Scientist: The target is an HTH tetR-type domain-containing protein from Actinomycetes.

Target sequence: MGTRDRAMDAAVELLGSHGLRALTHRRIDVAAGLPQGSTSNHFRTRAQLLQGVVEHLVAMEQAVFDAEERPQSIDGLVDALCTFIDLATGAQRTVTAARLALFVEAIHDHQVRDVLARGREHMEEWAAETVQSVGLPEPVITARRVMWQVEGIILQRLALGGERLSAEAEASLRACLGSDD

Starting minibinder: SEEDKKELKRLQKELKKAYKEAKKEVKKTKKERGSSGNPDGDGFLTTYVFTNNNPTIIQEAKRLQ

A model of the two together, with the target as the first chain:
């Protein structure tokens, strides 16, 4: 594994564990076990570092959404989405927190926003194809509705420590899909 | 080269282990949620976990081929 990749892996972990203010060249080198100056050799400025981190996260997301396997039923889709929420707010919470920090940064950093927007378009395409594959109408807007709900549940659980009620998440997602079953 | 073949075999073993661990995490999360055990979508969930936990291992394996 190359030095650049080790730095980016450590940067995502640092960002997700300690927030944007913790994301510095020095702390990345320490966290990655790299010699002092290693991260700055790849990313000379904070702006370049932040751009590198967001590109790294979007590349990870693209690998996930290139997968061909999809839920083939409404019940399977609901179960997969609920499990995804639990993974994203549980064992995978550090990566999720890093993504949310960058999403907030995108409000005023258009370079970060543009990278995230490309990743979102890919996600929406996959989601719409999945909604269509389970036989639901209006796959684009339905997928968008579902994605908004998933993102909202994740944000509330990570930022506000909201109550984890599997039945409520499931009922909410079924409503987004136009299904009460 | 012989060194590349050795490293590729090591990475393939690491990939197999990493995928197995990702499947285990998905299964554990479903059990903790009280899921019916529906496997529909498990491939997507496993890829999500695998990629988050191993963001560069696939690129290393490709470089050696």
């Amino acid at each position: 594994m190359g030095t650049r990749d080790r730095a980016m892996d450590a940067a995502v972990e640092l960002l997700g564990s300690h927030g944007l203010r913790a994301l510095t060249h020095r702390r990345i080198d320490v966290a990655a076990g790299l010699p002092q100056g290693s991260t700055s050799n790849h990313f000379r400025t904070r702006a370049q570092l932040l751009q590198g981190v967001v590109e790294h996260l979007v590349a990870m997301e693209q690998a996930v959404f290139d997968a061909e396997e999809r839920p083939q039923s409404i019940d399977g889709l609901v179960d997969a989405l609920c499990t995804f929420i639990d993974l994203a707010t549980g064992a995978q919470r550090t990566v999720t927190a890093a993504r949310l920090a960058l999403f907030v940064e995108a409000i005023h950093d258009h370079q970060v926003r543009d990278v995230l927007a490309r990743g979102r378009e890919h996600m929406e395409e996959w989601a719409a194809e999945t909604v269509q594959s389970v036989g639901l109408p209006e796959p684009v807007i339905t997928a968008r509705r579902v994605m908004w709900q998933v993102e909202g549940i994740i944000l509330q659980r990570l930022a506000l420590g909201g109550e984890r009620l599997s039945a409520e998440a499931e009922a909410s997602l079924r409503a987004c899909l136009g299904s009460d079953d | 080269s012989e060194e590349d073949k050795k490293e590729l075999k090591r990475l393939q073993k690491e990939l197999k282990k990493a995928y197995k661990e990702a499947k285990k995490e998905v299964k554990k999360t479903k059990k903790e949620r009280g899921s019916s055990g529906n496997p529909d979508g498990d491939g997507f969930l496993t890829t999500y976990v695998f990629t988050n936990n191993n963001p560069t291992i696939i690129q290393e394996a490709k470089r050696l081929q």

Colleague: All structures and binding outcomes here are computed predictions, with no experimental measurement behind them.

Scientist: What does T51I do, in the binder's second helix?

Colleague: The calculation is indifferent, so the starting design remains the incumbent. Thr51 rests against the target's Met60 and Val64, and isoleucine also reaches Ala63. Both branched side chains seem to fit this nonpolar patch.

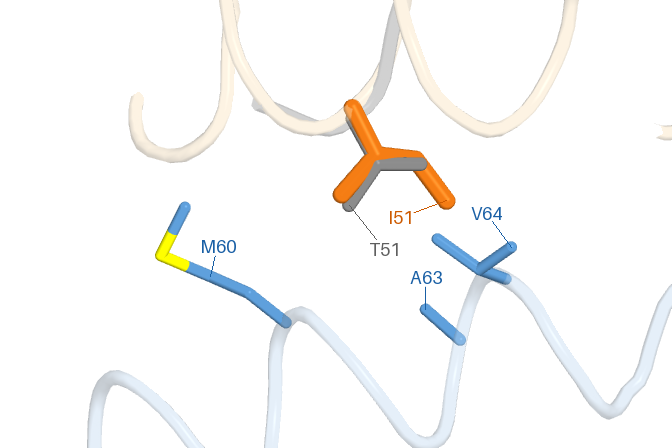
T51I beside target Met60, Ala63 and Val64, with the old side chain gray, the new one orange and target residues blue. Here and below, any dashes link polar atoms that lie close in one sampled model; the discussion ignores those that don't recur across predictions.

Scientist: And T56A, further along that helix?

Colleague: It is favored by the calculation and becomes the incumbent. Thr56 lies against the target's Met1 and Asp5. Alanine keeps Met1, gives up Asp5 and makes a backbone hydrogen bond to Asp9. Its smaller size may let the helix settle closer.

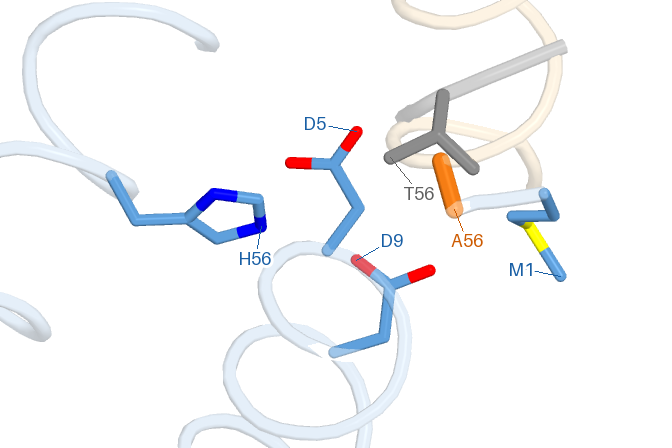
T56A with target Met1, Asp5 and Asp9.

Scientist: What about Y48I, also in the second helix?

Colleague: The calculation rates it about level, so it is not kept. Tyr48 spans the target's Val64, Phe84, Leu87 and Gln92, while isoleucine retains only Val64 and Phe84. Other contacts shift, and the binder's Glu60 comes near the like-charged target Asp5. The contacts don't explain why this costs so little.

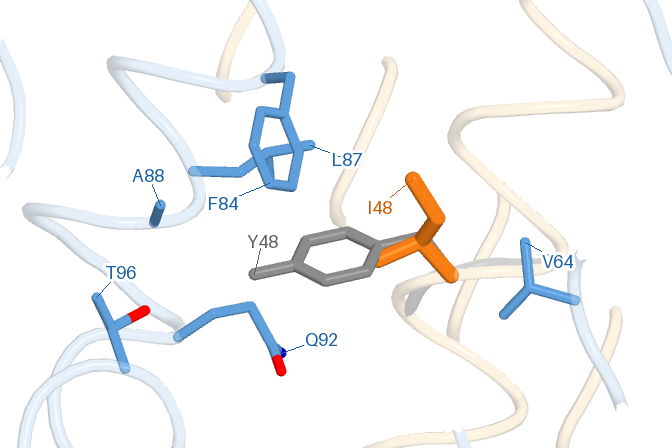
Y48I with target Val64, Phe84, Leu87 and Gln92.

Scientist: How does N38M fare, in the loop between the helices?

Colleague: The calculation strongly disfavors it, and the variant has no reliable bound arrangement. Asn38 only grazes the target's Asp75, Gly76 and Asp79, so lost contacts hardly account for that. Perhaps asparagine helps shape the loop, or greasy methionine suits these acidic surroundings poorly.

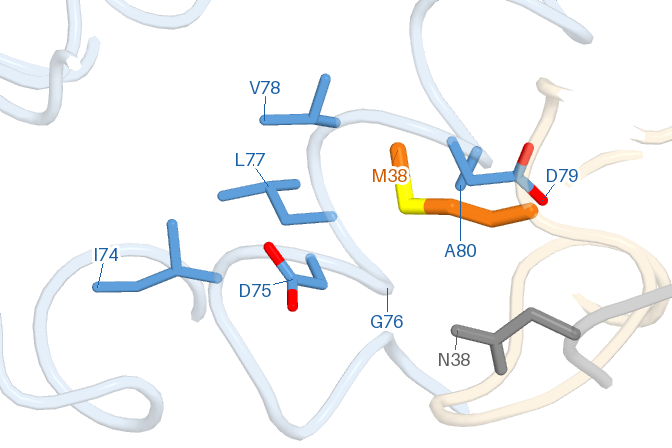
N38M, laid onto the earlier design's pose, near target Asp75, Gly76 and Asp79.

Scientist: What happens with R33N, in the first helix?

Colleague: It is heavily disfavored, and the calculation cannot place the binder with confidence. Arg33 forms salt bridges with the target's Asp79 and Asp86, hydrogen-bonds to Thr83 and the Asp79 backbone, and leans on Cys82 and Ser166. Short, neutral asparagine presumably cannot sustain that network.

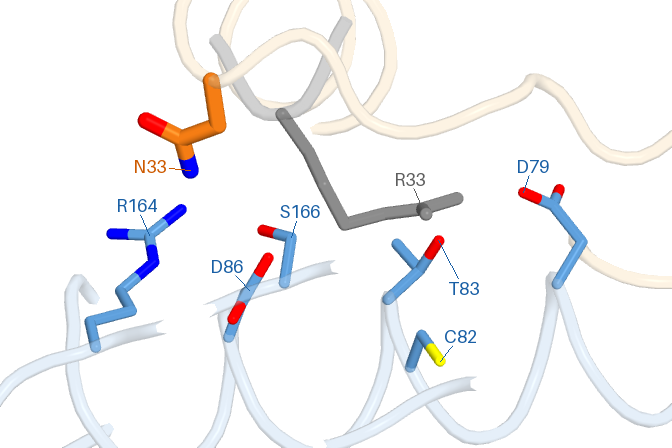
R33N, laid onto the earlier design's pose, with target Asp79, Thr83 and Asp86.

Scientist: And K30L, a turn earlier?

Colleague: This variant is also strongly disfavored by the calculation, with its docking left uncertain. Lys30 pairs with the target's Asp79 and lies against Thr83. Leucine could offer packing but no charge, which suggests that the salt bridge matters.

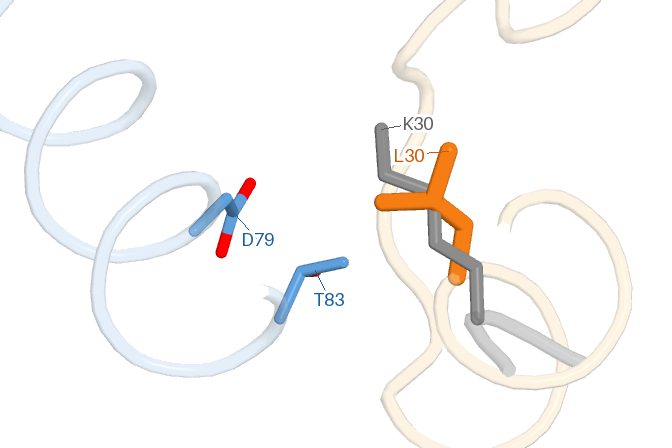
K30L with target Asp79 and Thr83.

Scientist: Back in the second helix, what does F44W do?

Colleague: The calculation has no real preference, and the incumbent stands. Phe44 nestles among the target's Val64, Phe65, Phe84 and Trp126. Tryptophan keeps them all and adds Ala80, so this hydrophobic pocket appears to accept a larger ring without rewarding it.

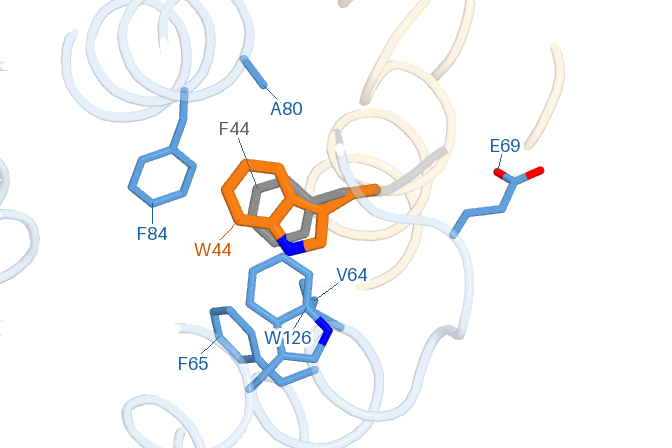
F44W among target Val64, Phe65, Ala80, Phe84 and Trp126.

Scientist: What about E60Y, near the binder's C-terminus?

Colleague: It comes out about even and is set aside. Glutamate and tyrosine both touch the target's Met1, while the binder's Thr51 loses the target's Met60. This peripheral position seems to have little need for either a charge or a ring.

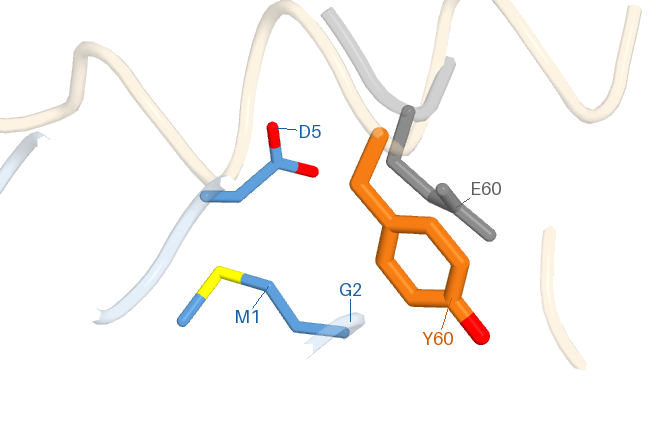
E60Y near target Met1, Gly2 and Asp5.

Scientist: How does R33Q come out, in the first helix?

Colleague: The calculation disfavors it by a wide margin, again with no dependable binding position. Glutamine is longer than asparagine and can hydrogen-bond, but it cannot replace arginine's salt bridges to the target's Asp79 and Asp86. Together, these variants suggest a need for positive charge, long reach or both.

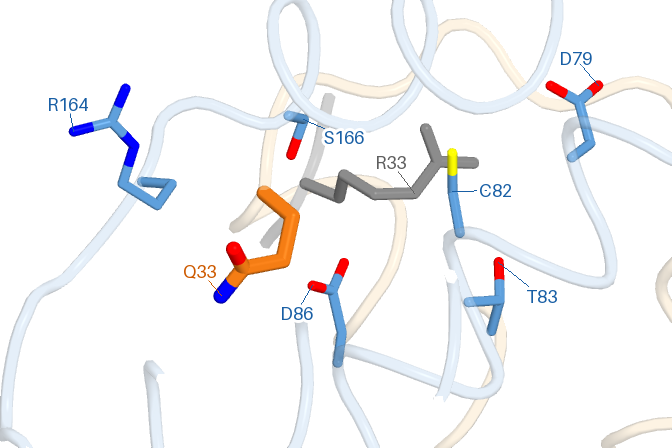
R33Q with target Asp79, Thr83 and Asp86.

Scientist: And G43L, near the start of the second helix?

Colleague: That edit is disfavored by the calculation. Gly43 only brushes the target's Glu69, whereas leucine presses against it. Elsewhere, the binder's Tyr48 gains target Ala88, and its Glu60 loses target Met1. A greasy group may be a poor neighbor for glutamate, or the backbone may need glycine's flexibility.

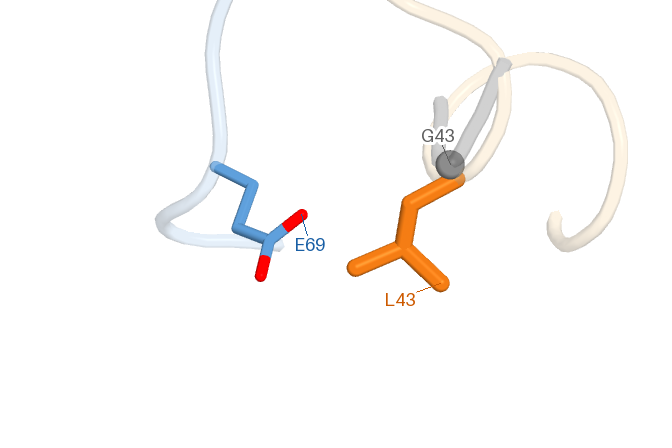
G43L beside target Glu69.

Scientist: What does P55Y do, later in that helix?

Colleague: The calculation favors it, so it joins T56A in the incumbent. Pro55 touches the target's Asp9 and Met60. Tyrosine leaves Asp9 and lies across His56, Ala59 and Met60, while several contacts elsewhere rearrange. The ring probably covers this surface better, and removing proline may also ease the helix.

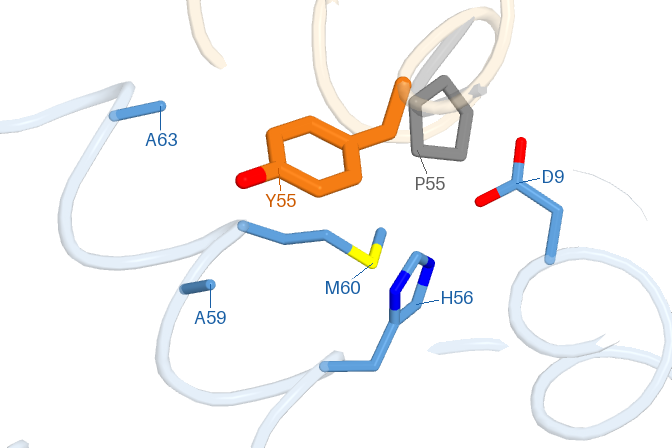
P55Y with target Asp9, His56, Ala59 and Met60.

Scientist: What about F44L, in the same helix?

Colleague: It is neither favored nor disfavored, so phenylalanine stays. Phe44 now touches the target's Glu69 as well as its hydrophobic pocket. Leucine keeps only Glu69 and Trp126, while the binder's Tyr48 picks up target Val64, possibly compensating. An aromatic ring seems optional here.

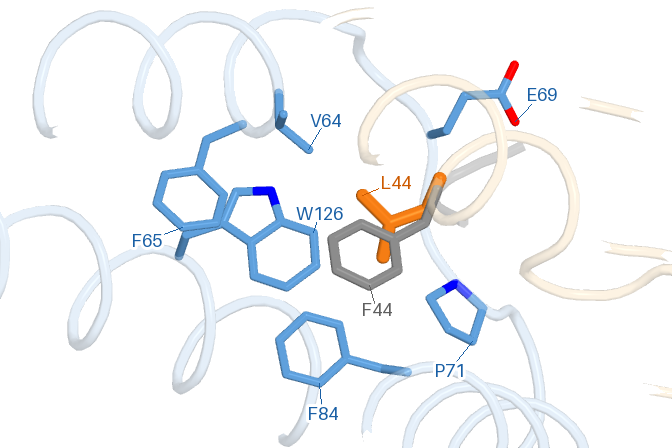
F44L with target Val64, Phe65, Glu69, Phe84 and Trp126.

Scientist: And Y55W, on that helix too?

Colleague: The calculation sees essentially a tie, and tyrosine remains. Tryptophan covers the same target residues, His56, Ala59 and Met60, and extends to Ala63. Either ring appears to provide enough coverage.

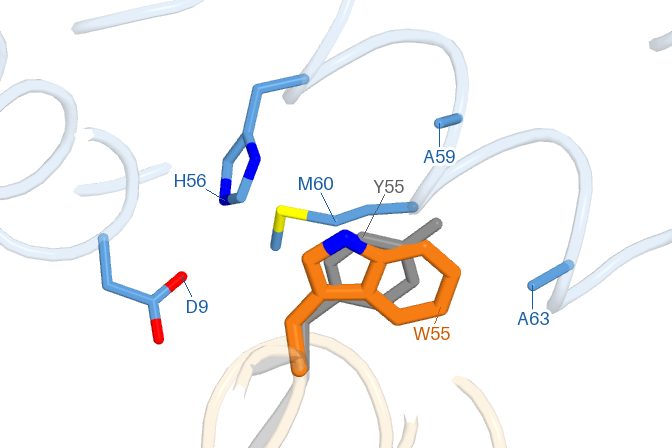
Y55W with target His56, Ala59, Met60 and Ala63.

Scientist: How does F44I fare, back near the loop?

Colleague: It leaves the prediction about unchanged and is not adopted. Isoleucine holds the target's Val64, Glu69 and Trp126 but lets go of Phe65 and Phe84. The binder's Thr47 gains a hydrogen bond to target Glu69. The pocket apparently tolerates varied hydrophobic shapes.

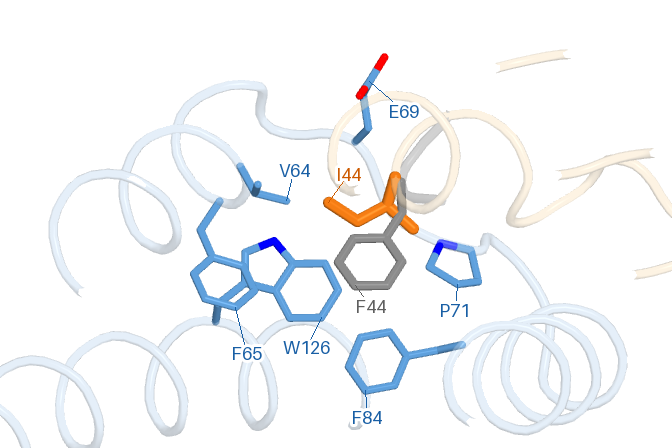
F44I with target Val64, Phe65, Glu69, Phe84 and Trp126.

Scientist: And L45M, next door?

Colleague: The calculation disfavors it. Methionine meets the same target residues as leucine: Ala80, Thr83, Phe84 and Leu87. However, the binder's Thr29 loses target Thr83 and its Phe44 loses target Phe84, while its Arg33 trades packing for a salt bridge with Asp86. Leucine's compact, branched shape may support the surrounding fit better.

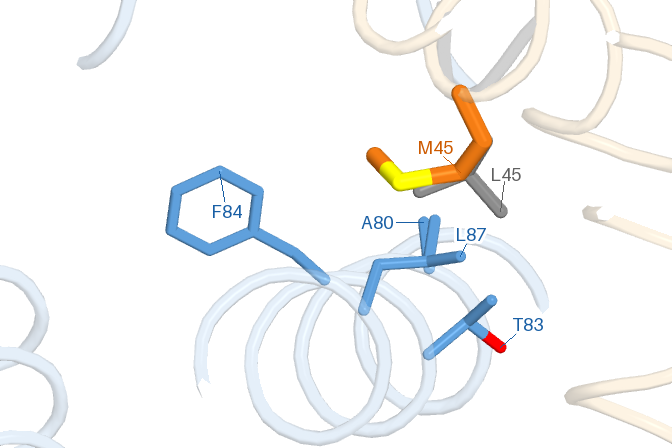
L45M with target Ala80, Thr83, Phe84 and Leu87.

Scientist: Which design is best overall?

Colleague: The incumbent carrying P55Y/T56A. The calculation strongly favors it over the start and is confident about its interface.

Final sequence: SEEDKKELKRLQKELKKAYKEAKKEVKKTKKERGSSGNPDGDGFLTTYVFTNNNYAIIQEAKRLQ

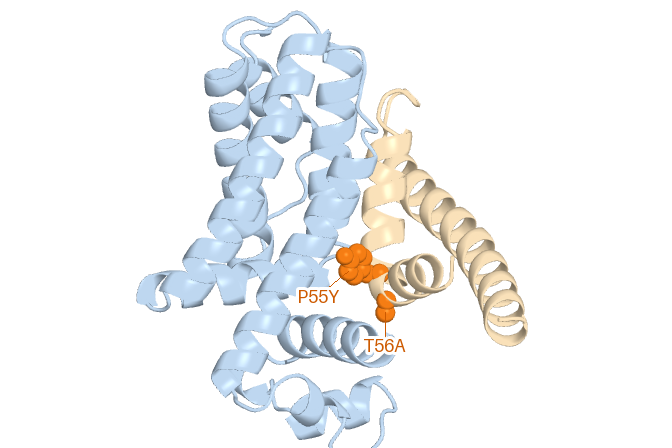
The final complex, with the target pale blue, the binder pale orange and the side chains changed by P55Y/T56A as orange spheres.

Scientist: So what does this target want from a binder?

Colleague: The predictions favor long, positive side chains at binder positions 30 and 33, facing the acidic patch around target Asp79 and Asp86. On the second helix, they favor leucine at 45 against target Phe84 and Leu87, an aromatic ring at 55 over target His56, Ala59 and Met60, and small alanine at 56 by target Asp9.

Binder position 44 accepts every hydrophobic side chain tried, and 48, 51 and 60 each tolerate a substitution. The binder's Glu25, Asn52 and Asn53 hydrogen-bond to target Gln92, and its Asp40 to target Ser73, though no variant tests them.

The predictions argue against removing the charge at binder position 30 or 33, putting greasy side chains at 38 or 43, and using methionine at 45.